Scientist: The target is the DUF4488 domain-containing protein from Bacteroidota.

Its sequence is: MKNRLKAFWTLLGLSILQLQSFAQTPNFSGTWVLNLAKSQLEHKPDGLTSSVFVIKQEGDKFRLTRYHIFGDKKKKISFKMTADGKTRPVKILFKGKLENKENSLLATIWGKNFSNIVNYKNGANQHEFIADEVFTGLPQNHHNIWVFDRELQD

The starting minibinder is: DEVEDYEEKIVELAEKSKVGDEVGQKLFDSEEIQSLYFSNNIEDKKKLKKKLKKTIKDLEKQIKKEKQ

Computed backbone of the complex, before any changes:
């Protein structure tokens, strides 16, 4: 009985270690340009022609500056969050939390009349970034998968 | 941009004050602030900036008081 229990816990421990060896918390710092052709947007903002994410991650600190581009016009919004899973104000009309996951960064942001859950992760490689967005609110709930390419210098 | 800078400052200051959560909740719940925030009217933007600047000043004063 004792030896079988010890063997069981040893095997379980090895399995857990194997799973952990494949997990990494990525750093998404960089400039990312929307790839509309790879994106799956149930609700694309009207007139959107492109989008740029500028991400800066330093430890638990996460700053996202998003530019939505509508032809010649652009709209900027930025978020500054700490990745410790605690609910805090995000800007004056939003609340949110940011959670480090093994292979992604999970943001939950909500206001009075909406909720937005975005899972940030790499795509096929570190030069591809995905914002997997589940939006709840008006005019309707939707799921947007935004795919971005890392900005290249020529 | 000035509104966004003031917003960032308010969030930062609220984290440092014992009354920060209460101030944040009051802003979050304010129908007046919500209306001004989403307005495209220049006068409403000026009014919003004035209200946010006052909030910053009040938070800074409160934090200074709390350090004693």
């Amino acid at each position: 009985m004792k030896n079988r229990l010890k063997a069981f816990w040893t095997l379980l421990g090895l399995s857990i270690l194997q799973l952990q060896s494949f997990a990494q918390t990525p750093n998404f710092s960089g400039t990312w340009v929307l790839n509309l052709a790879k994106s799956q947007l149930e609700h694309k903002p009207d007139g959107l022609t492109s989008s740029v994410f500028v991400i800066k991650q330093e430890g638990d600190k996460f700053r996202l500056t998003r530019y939505h581009i509508f032809g010649d016009k652009k709209k900027k919004i930025s978020f500054k969050m700490t990745a410790d899973g605690k609910t805090r104000p995000v800007k004056i009309l939003f609340k949110g939390k940011l959670e480090n996951k093994e292979n992604s960064l999970l943001a939950t942001i909500w206001g009075k009349n909406f909720s937005n859950i975005v899972n940030y992760k790499n795509g096929a490689n570190q030069h591809e970034f995905i914002a997997d967005e589940v939006f709840t609110g008006l005019p309707q709930n939707h799921h947007n998968i935004w795919v971005f390419d890392r900005e290249l210098q020529d | 941009d000035e509104v966004e800078d003031y917003e960032e400052k308010i969030v930062e200051l609220a984290e440092k004050s014992k009354v920060g959560d209460e101030v944040g909740q009051k802003l979050f719940d304010s129908e007046e602030i919500q209306s001004l925030y989403f307005s495209n009217n220049i006068e409403d933007k000026k009014k919003l900036k004035k209200k946010l600047k006052k909030t910053i000043k009040d938070l800074e004063k409160q934090i200074k008081k709390e350090k004693q």

Every structure and every effect on binding discussed here is predicted by computation rather than measured.

The first step is F28D, in the binder's second helix. What does it do?

Colleague: F28 rests against target L93, F94, K95, G111 and K112. Changing it to aspartate is computed to be unfavorable, and the variant has no reliable placement on the target. A short, charged side chain probably cannot cover the nonpolar surface that the ring covers. The starting design stays as the template, the best design so far, on which each change is made.

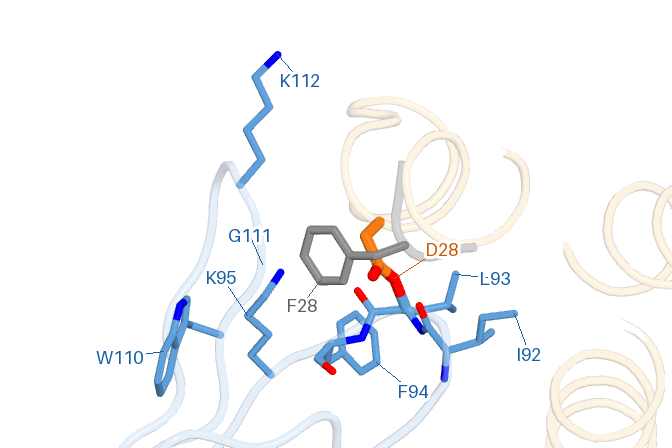
F28D beside target L93, F94, K95 and K112, with the old side chain gray, the new one orange and the target's residues blue. Each close-up shows one of several predicted models, with close polar atoms joined by dashes; the text counts only contacts that most of the models share.

Scientist: What about Q34P, in the third helix?

Colleague: Q34 leans on target L93. With proline, predicted affinity falls and the binding pose is uncertain. Proline lacks the backbone NH that a helix uses for hydrogen bonding, so it may distort this stretch.

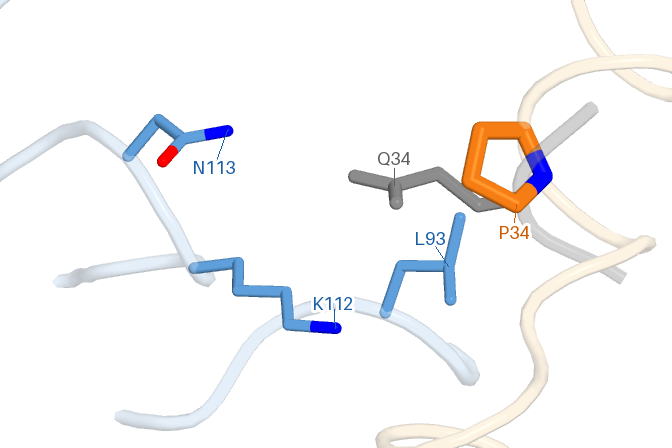
Q34P near target L93, K112 and N113.

Scientist: How does Y37L fare, in the same helix?

Colleague: Y37 lies against I92 and L93, in a loop of the target. Leucine comes out behind in the prediction, with no dependable pose. Although hydrophobic, it may lack the reach and flat face needed to cover that loop.

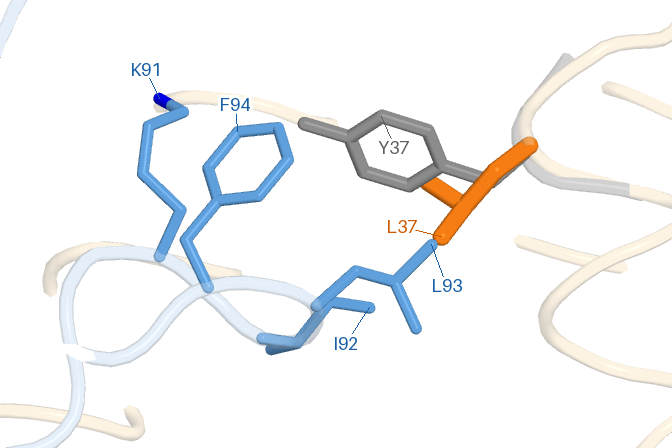
Y37L with target K91, I92, L93 and F94.

Scientist: And E31W?

Colleague: E31, also in the third helix, forms a salt bridge with target K112. Predicted affinity is lower with tryptophan, and its contacts cannot be assigned with confidence. It plausibly gives up the charge pairing without finding useful packing in return.

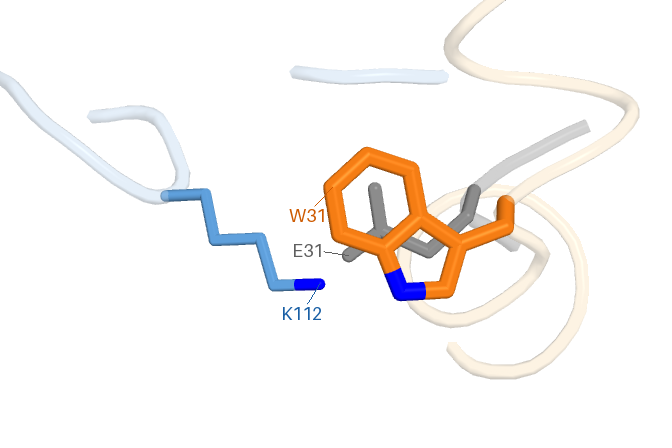
E31W next to target K112.

Scientist: What happens with F28W?

Colleague: The template still has F28, lying on target L93, F94, K95, G111 and K112. Predicted affinity rises sharply, and F28W joins the template. W28 keeps those partners and also reaches target W110. Nearby, binder I33 now meets target L93, binder Y37 adds target F94, and binder F38 moves from target L93 to F94, while binder Q25 loses its hydrogen bond to target K95. The larger ring probably covers this patch more fully, outweighing the lost bond.

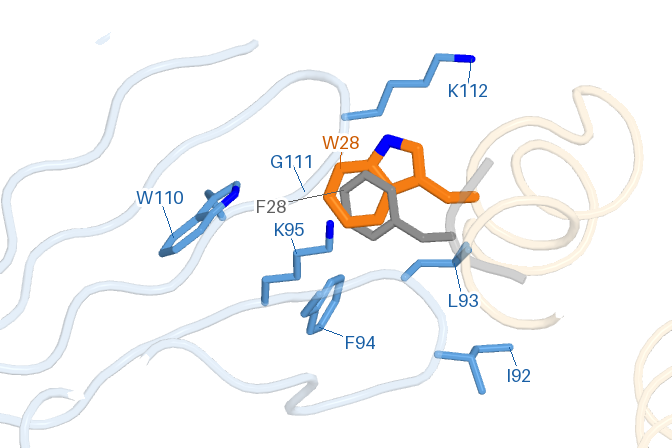
F28W among target L93, F94, K95, W110, G111 and K112.

Scientist: What does L27M do, right beside it?

Colleague: L27 touches target I92. Methionine is computed to be strongly unfavorable. It still reaches I92, and binder E8 gains packing against target K80, but binder Q34 loses target K112 and binder Y37 loses target F94. Branched leucine may brace the neighboring helices better than flexible methionine does.

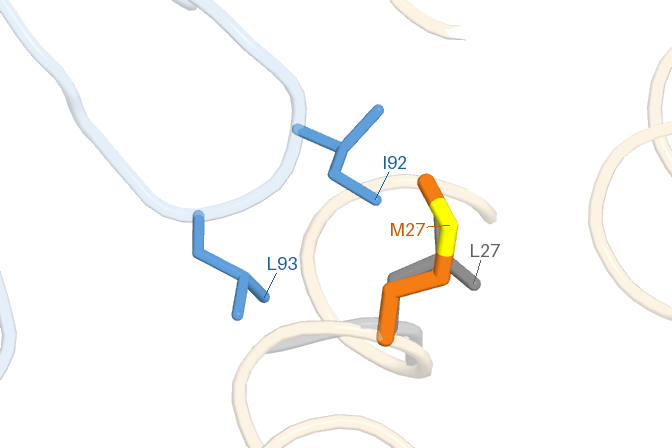
L27M beside target I92 and L93.

Scientist: In the first helix, what is the effect of E4S?

Colleague: E4 lies against target I77, hydrogen-bonds to the backbone of target S78 and forms a salt bridge with target K91. Serine comes out behind in the prediction. It keeps the backbone bond but loses the I77 contact and offers K91 only a hydrogen bond. The salt bridge from binder E8 to target K80 also goes. A negative charge seems useful beside these lysine-rich strands.

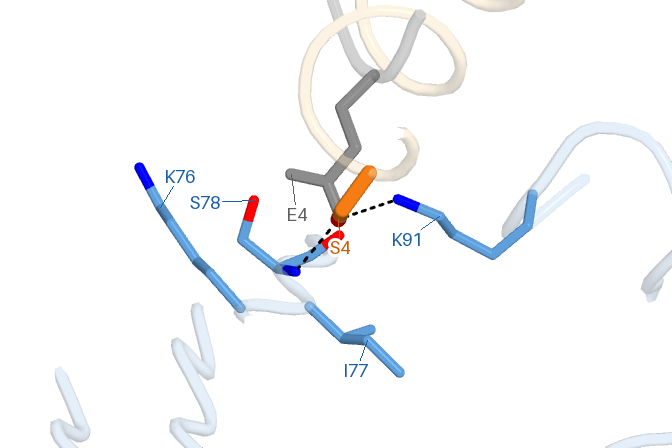
E4S with target K76, I77, S78 and K91.

Scientist: And E4P?

Colleague: It replaces the same glutamate, with its links to target I77, S78 and K91. Predicted affinity falls steeply, and no trustworthy pose emerges. Proline has neither a charge nor a hydrogen-bonding side chain, which likely costs even the bonds that serine keeps. It may also disturb the helix.

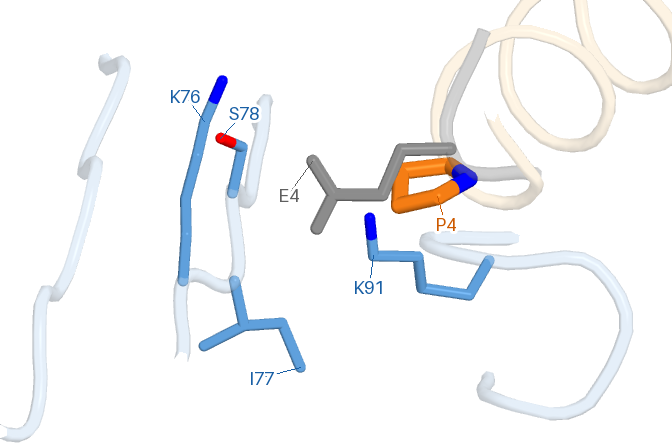
E4P near target I77, S78 and K91.

Scientist: How does E4D compare?

Colleague: Again the reference is glutamate on target I77, S78 and K91. Predicted affinity is essentially unchanged, so the template keeps E4. D4 preserves those interactions and adds another hydrogen bond to S78. Salt bridges also appear from binder D5 to target K76 and from binder E8 to target R63, without a net benefit. The acidic group appears to matter more here than side-chain length.

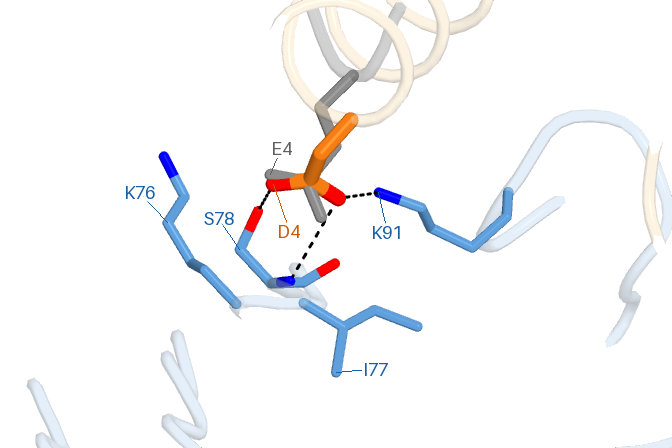
E4D alongside target K76, I77, S78 and K91.

Scientist: Back in the third helix, what about F38T?

Colleague: F38 sits against target F94 in the template. Threonine comes out far behind in the prediction, leaving the binder's placement unresolved. It is probably too small and polar to replace the contact between aromatic residues, and its branching near the backbone suits helices poorly.

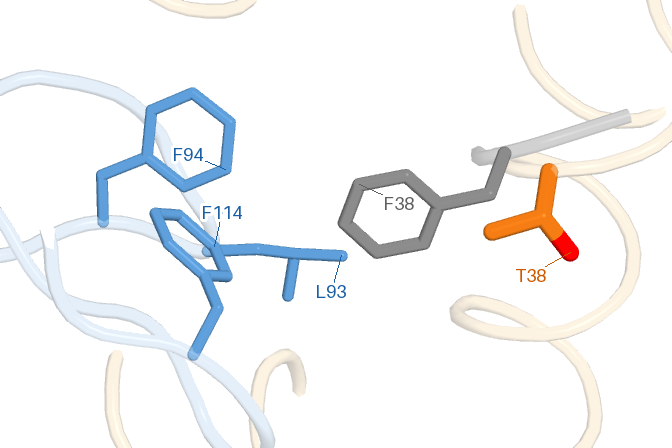
F38T with target L93, F94 and F114.

Scientist: What does Y37W give?

Colleague: Y37 now spans target I92, L93 and F94. With tryptophan, predicted affinity is much lower and there is no convincing pose. The double ring that suits binder position 28 may be too bulky or awkwardly shaped for this site.

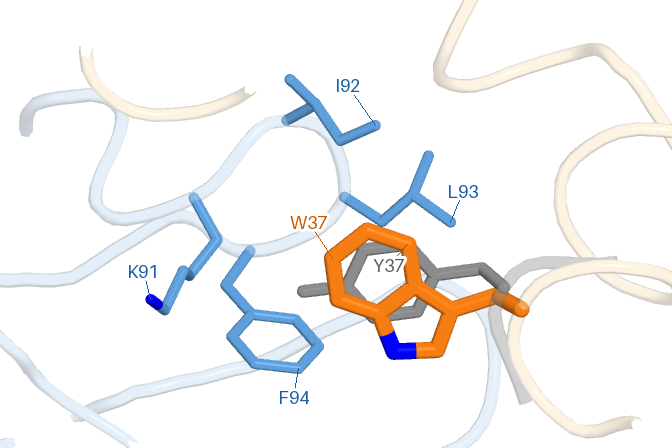
Y37W beside target I92, L93 and F94.

Scientist: And E12W, in the first helix?

Colleague: E12 has no lasting contact with the target. The change is computed to be highly unfavorable, and the complex is not reliably modelled. The contacts do not explain this, though an effect on the binder's own fold or charge is possible.

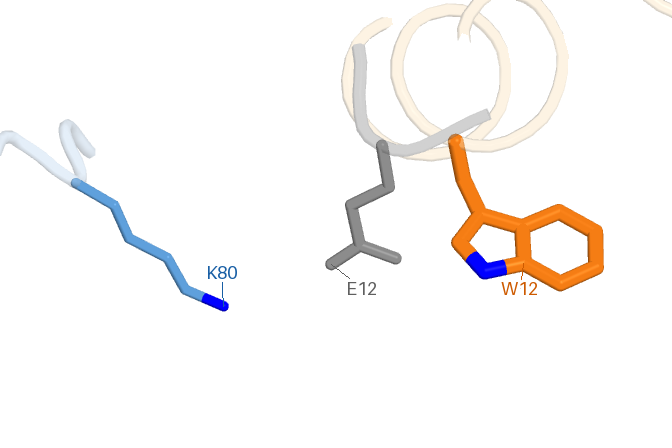
E12W shown with target K80.

Scientist: How does Y37F do?

Colleague: It removes the hydroxyl from the ring that covers target I92, L93 and F94. Predicted affinity falls a long way, and the pose becomes uncertain. Since leucine and tryptophan also lose, the position seems to need tyrosine's shape and polar tip together. Y37 shows no hydrogen bond to the target, so the hydroxyl's role remains unexplained.

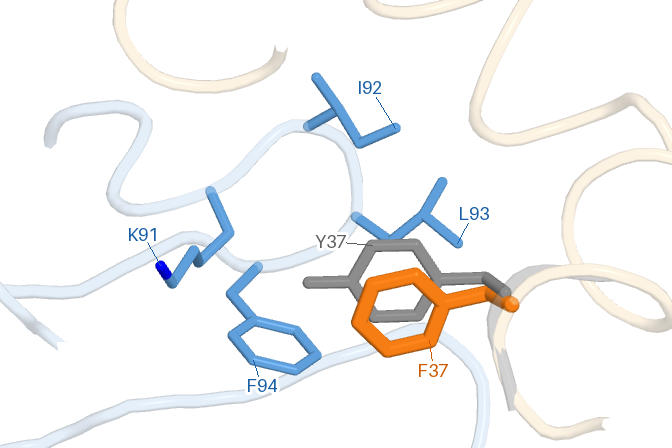
Y37F near target K91, I92, L93 and F94.

Scientist: What follows from W28Q?

Colleague: W28 covers target L93 through K95 and W110 through K112. Glutamine comes out far behind in the prediction, with no settled pose. Together with the aspartate result, this suggests that the patch needs a broad aromatic surface, which smaller polar side chains cannot supply.

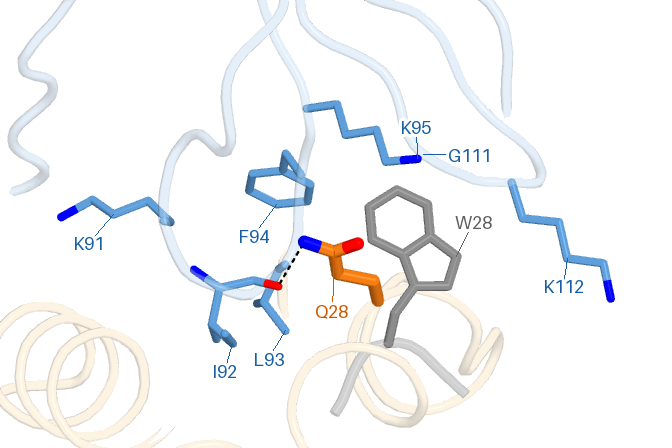
W28Q among target L93, F94, K95, G111 and K112.

Scientist: What about I33M, in the third helix?

Colleague: I33 touches target L93. Predicted affinity is lower with methionine. M33 still meets L93, and binder E4 gains a hydrogen bond to target S78, but binder Q34 leaves target L93 and binder L52 leaves target I92. As at position 27, a branched side chain may hold its neighbors in place better.

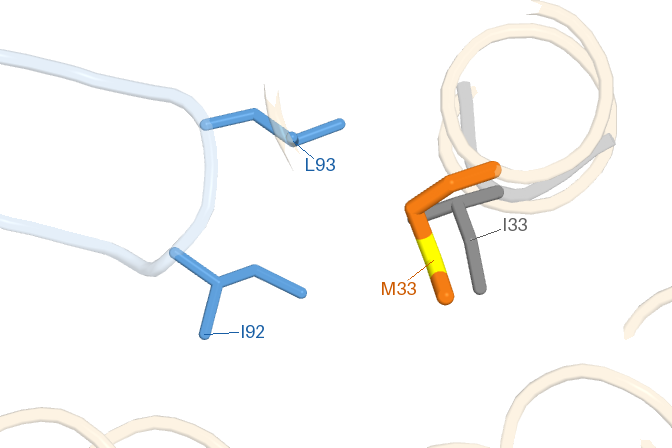
I33M next to target I92 and L93.

Scientist: How does I10A turn out?

Colleague: I10 presses on target I92 from the first helix. Alanine is computed to be very unfavorable. It only grazes I92, and although binder V11 picks up a contact there, binder E8 loses its salt bridge to target K80 and binder Q34 loses target L93. The short side chain likely leaves a gap in the hydrophobic pocket around I92.

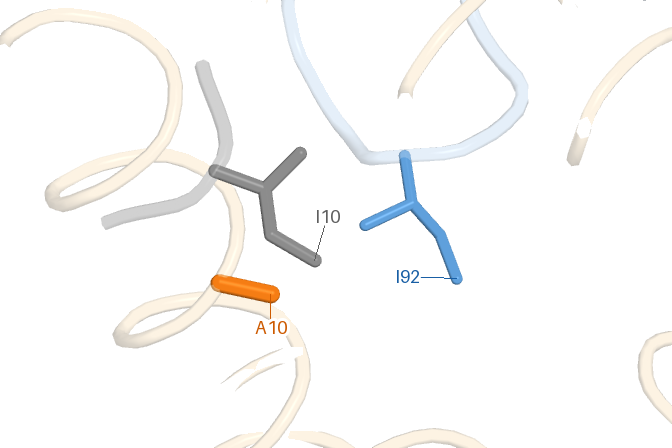
I10A beside target I92.

Scientist: What does E8D do, in the same helix?

Colleague: In the template, E8 forms a salt bridge with target K80. Aspartate comes out ahead in the prediction, so the template now carries F28W+E8D. D8 pairs with target K91 instead. The charge is the same, but the shorter side chain may place it better, by a lysine that binder E4 already engages.

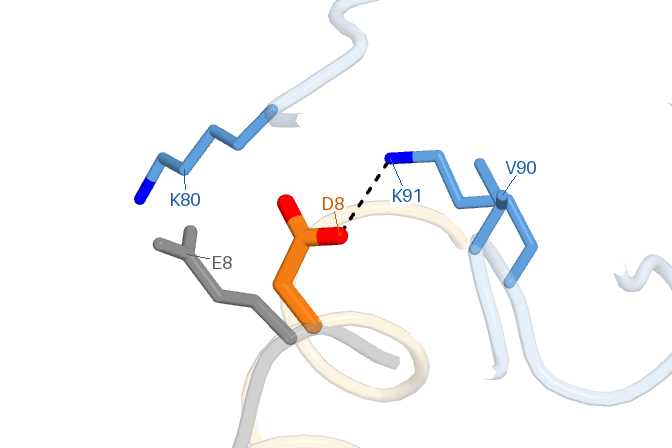
E8D with target K80, V90 and K91.

Scientist: And G24M, in the second helix?

Colleague: G24 has no side chain and makes no consistent contact with the target. Predicted affinity rises, and the change enters the template. M24 rests on target P89. Binder E4 gains a salt bridge to target K76, and the backbone of binder W28 hydrogen-bonds to target K112, while binder Q34 loses its contact with that lysine. Methionine probably fills unused space against the nonpolar proline ring, and replacing glycine may also steady the helix.

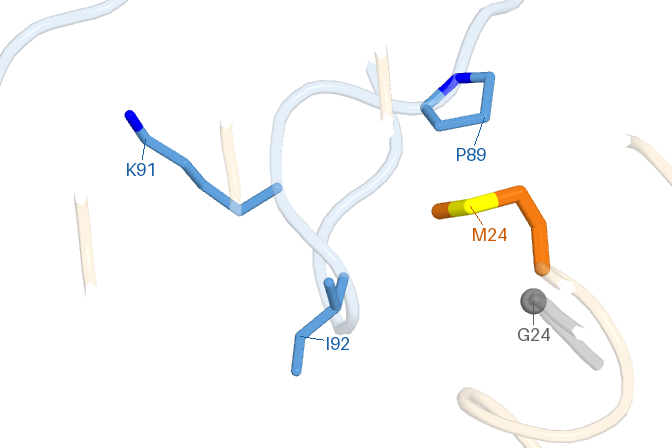
G24M near target P89, K91 and I92.

Scientist: Which design ranks highest overall?

Colleague: F28W+E8D+G24M does, with a confidently modelled interface and far higher predicted affinity than the starting design.

Its sequence is: DEVEDYEDKIVELAEKSKVGDEVMQKLWDSEEIQSLYFSNNIEDKKKLKKKLKKTIKDLEKQIKKEKQ

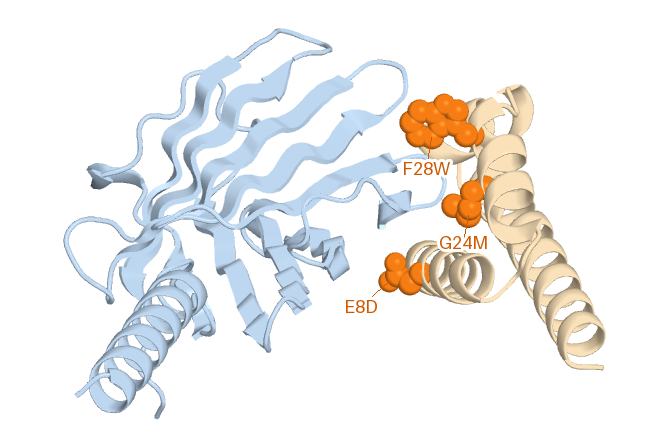
The whole final complex, with the target pale blue, the binder pale orange and the side chains from F28W+E8D+G24M as orange spheres.

Scientist: So what does this target want from a binder?

Colleague: The predictions favor close hydrophobic packing around the target's I92 and L93 loop. Binder I10, L27 and L52 surround I92, binder I33 meets L93, and binder Y37 spans both along with target F94. Tryptophan is the best residue tried at binder position 28, where it bridges to target G111 and K112, and methionine at 24 extends the packing to target P89. Phenylalanine is preferred to threonine at 38, and glutamate to tryptophan at 31, although neither position shows a steady contact in the final complex.

Beside target K91, the predictions favor acids on the binder: glutamate or aspartate at 4, and aspartate at 8. They weigh against proline at 4 or 34, smaller polar residues at 28, alanine at 10, methionine at 27 or 33, tryptophan at 12, and every replacement tried for Y37, even phenylalanine.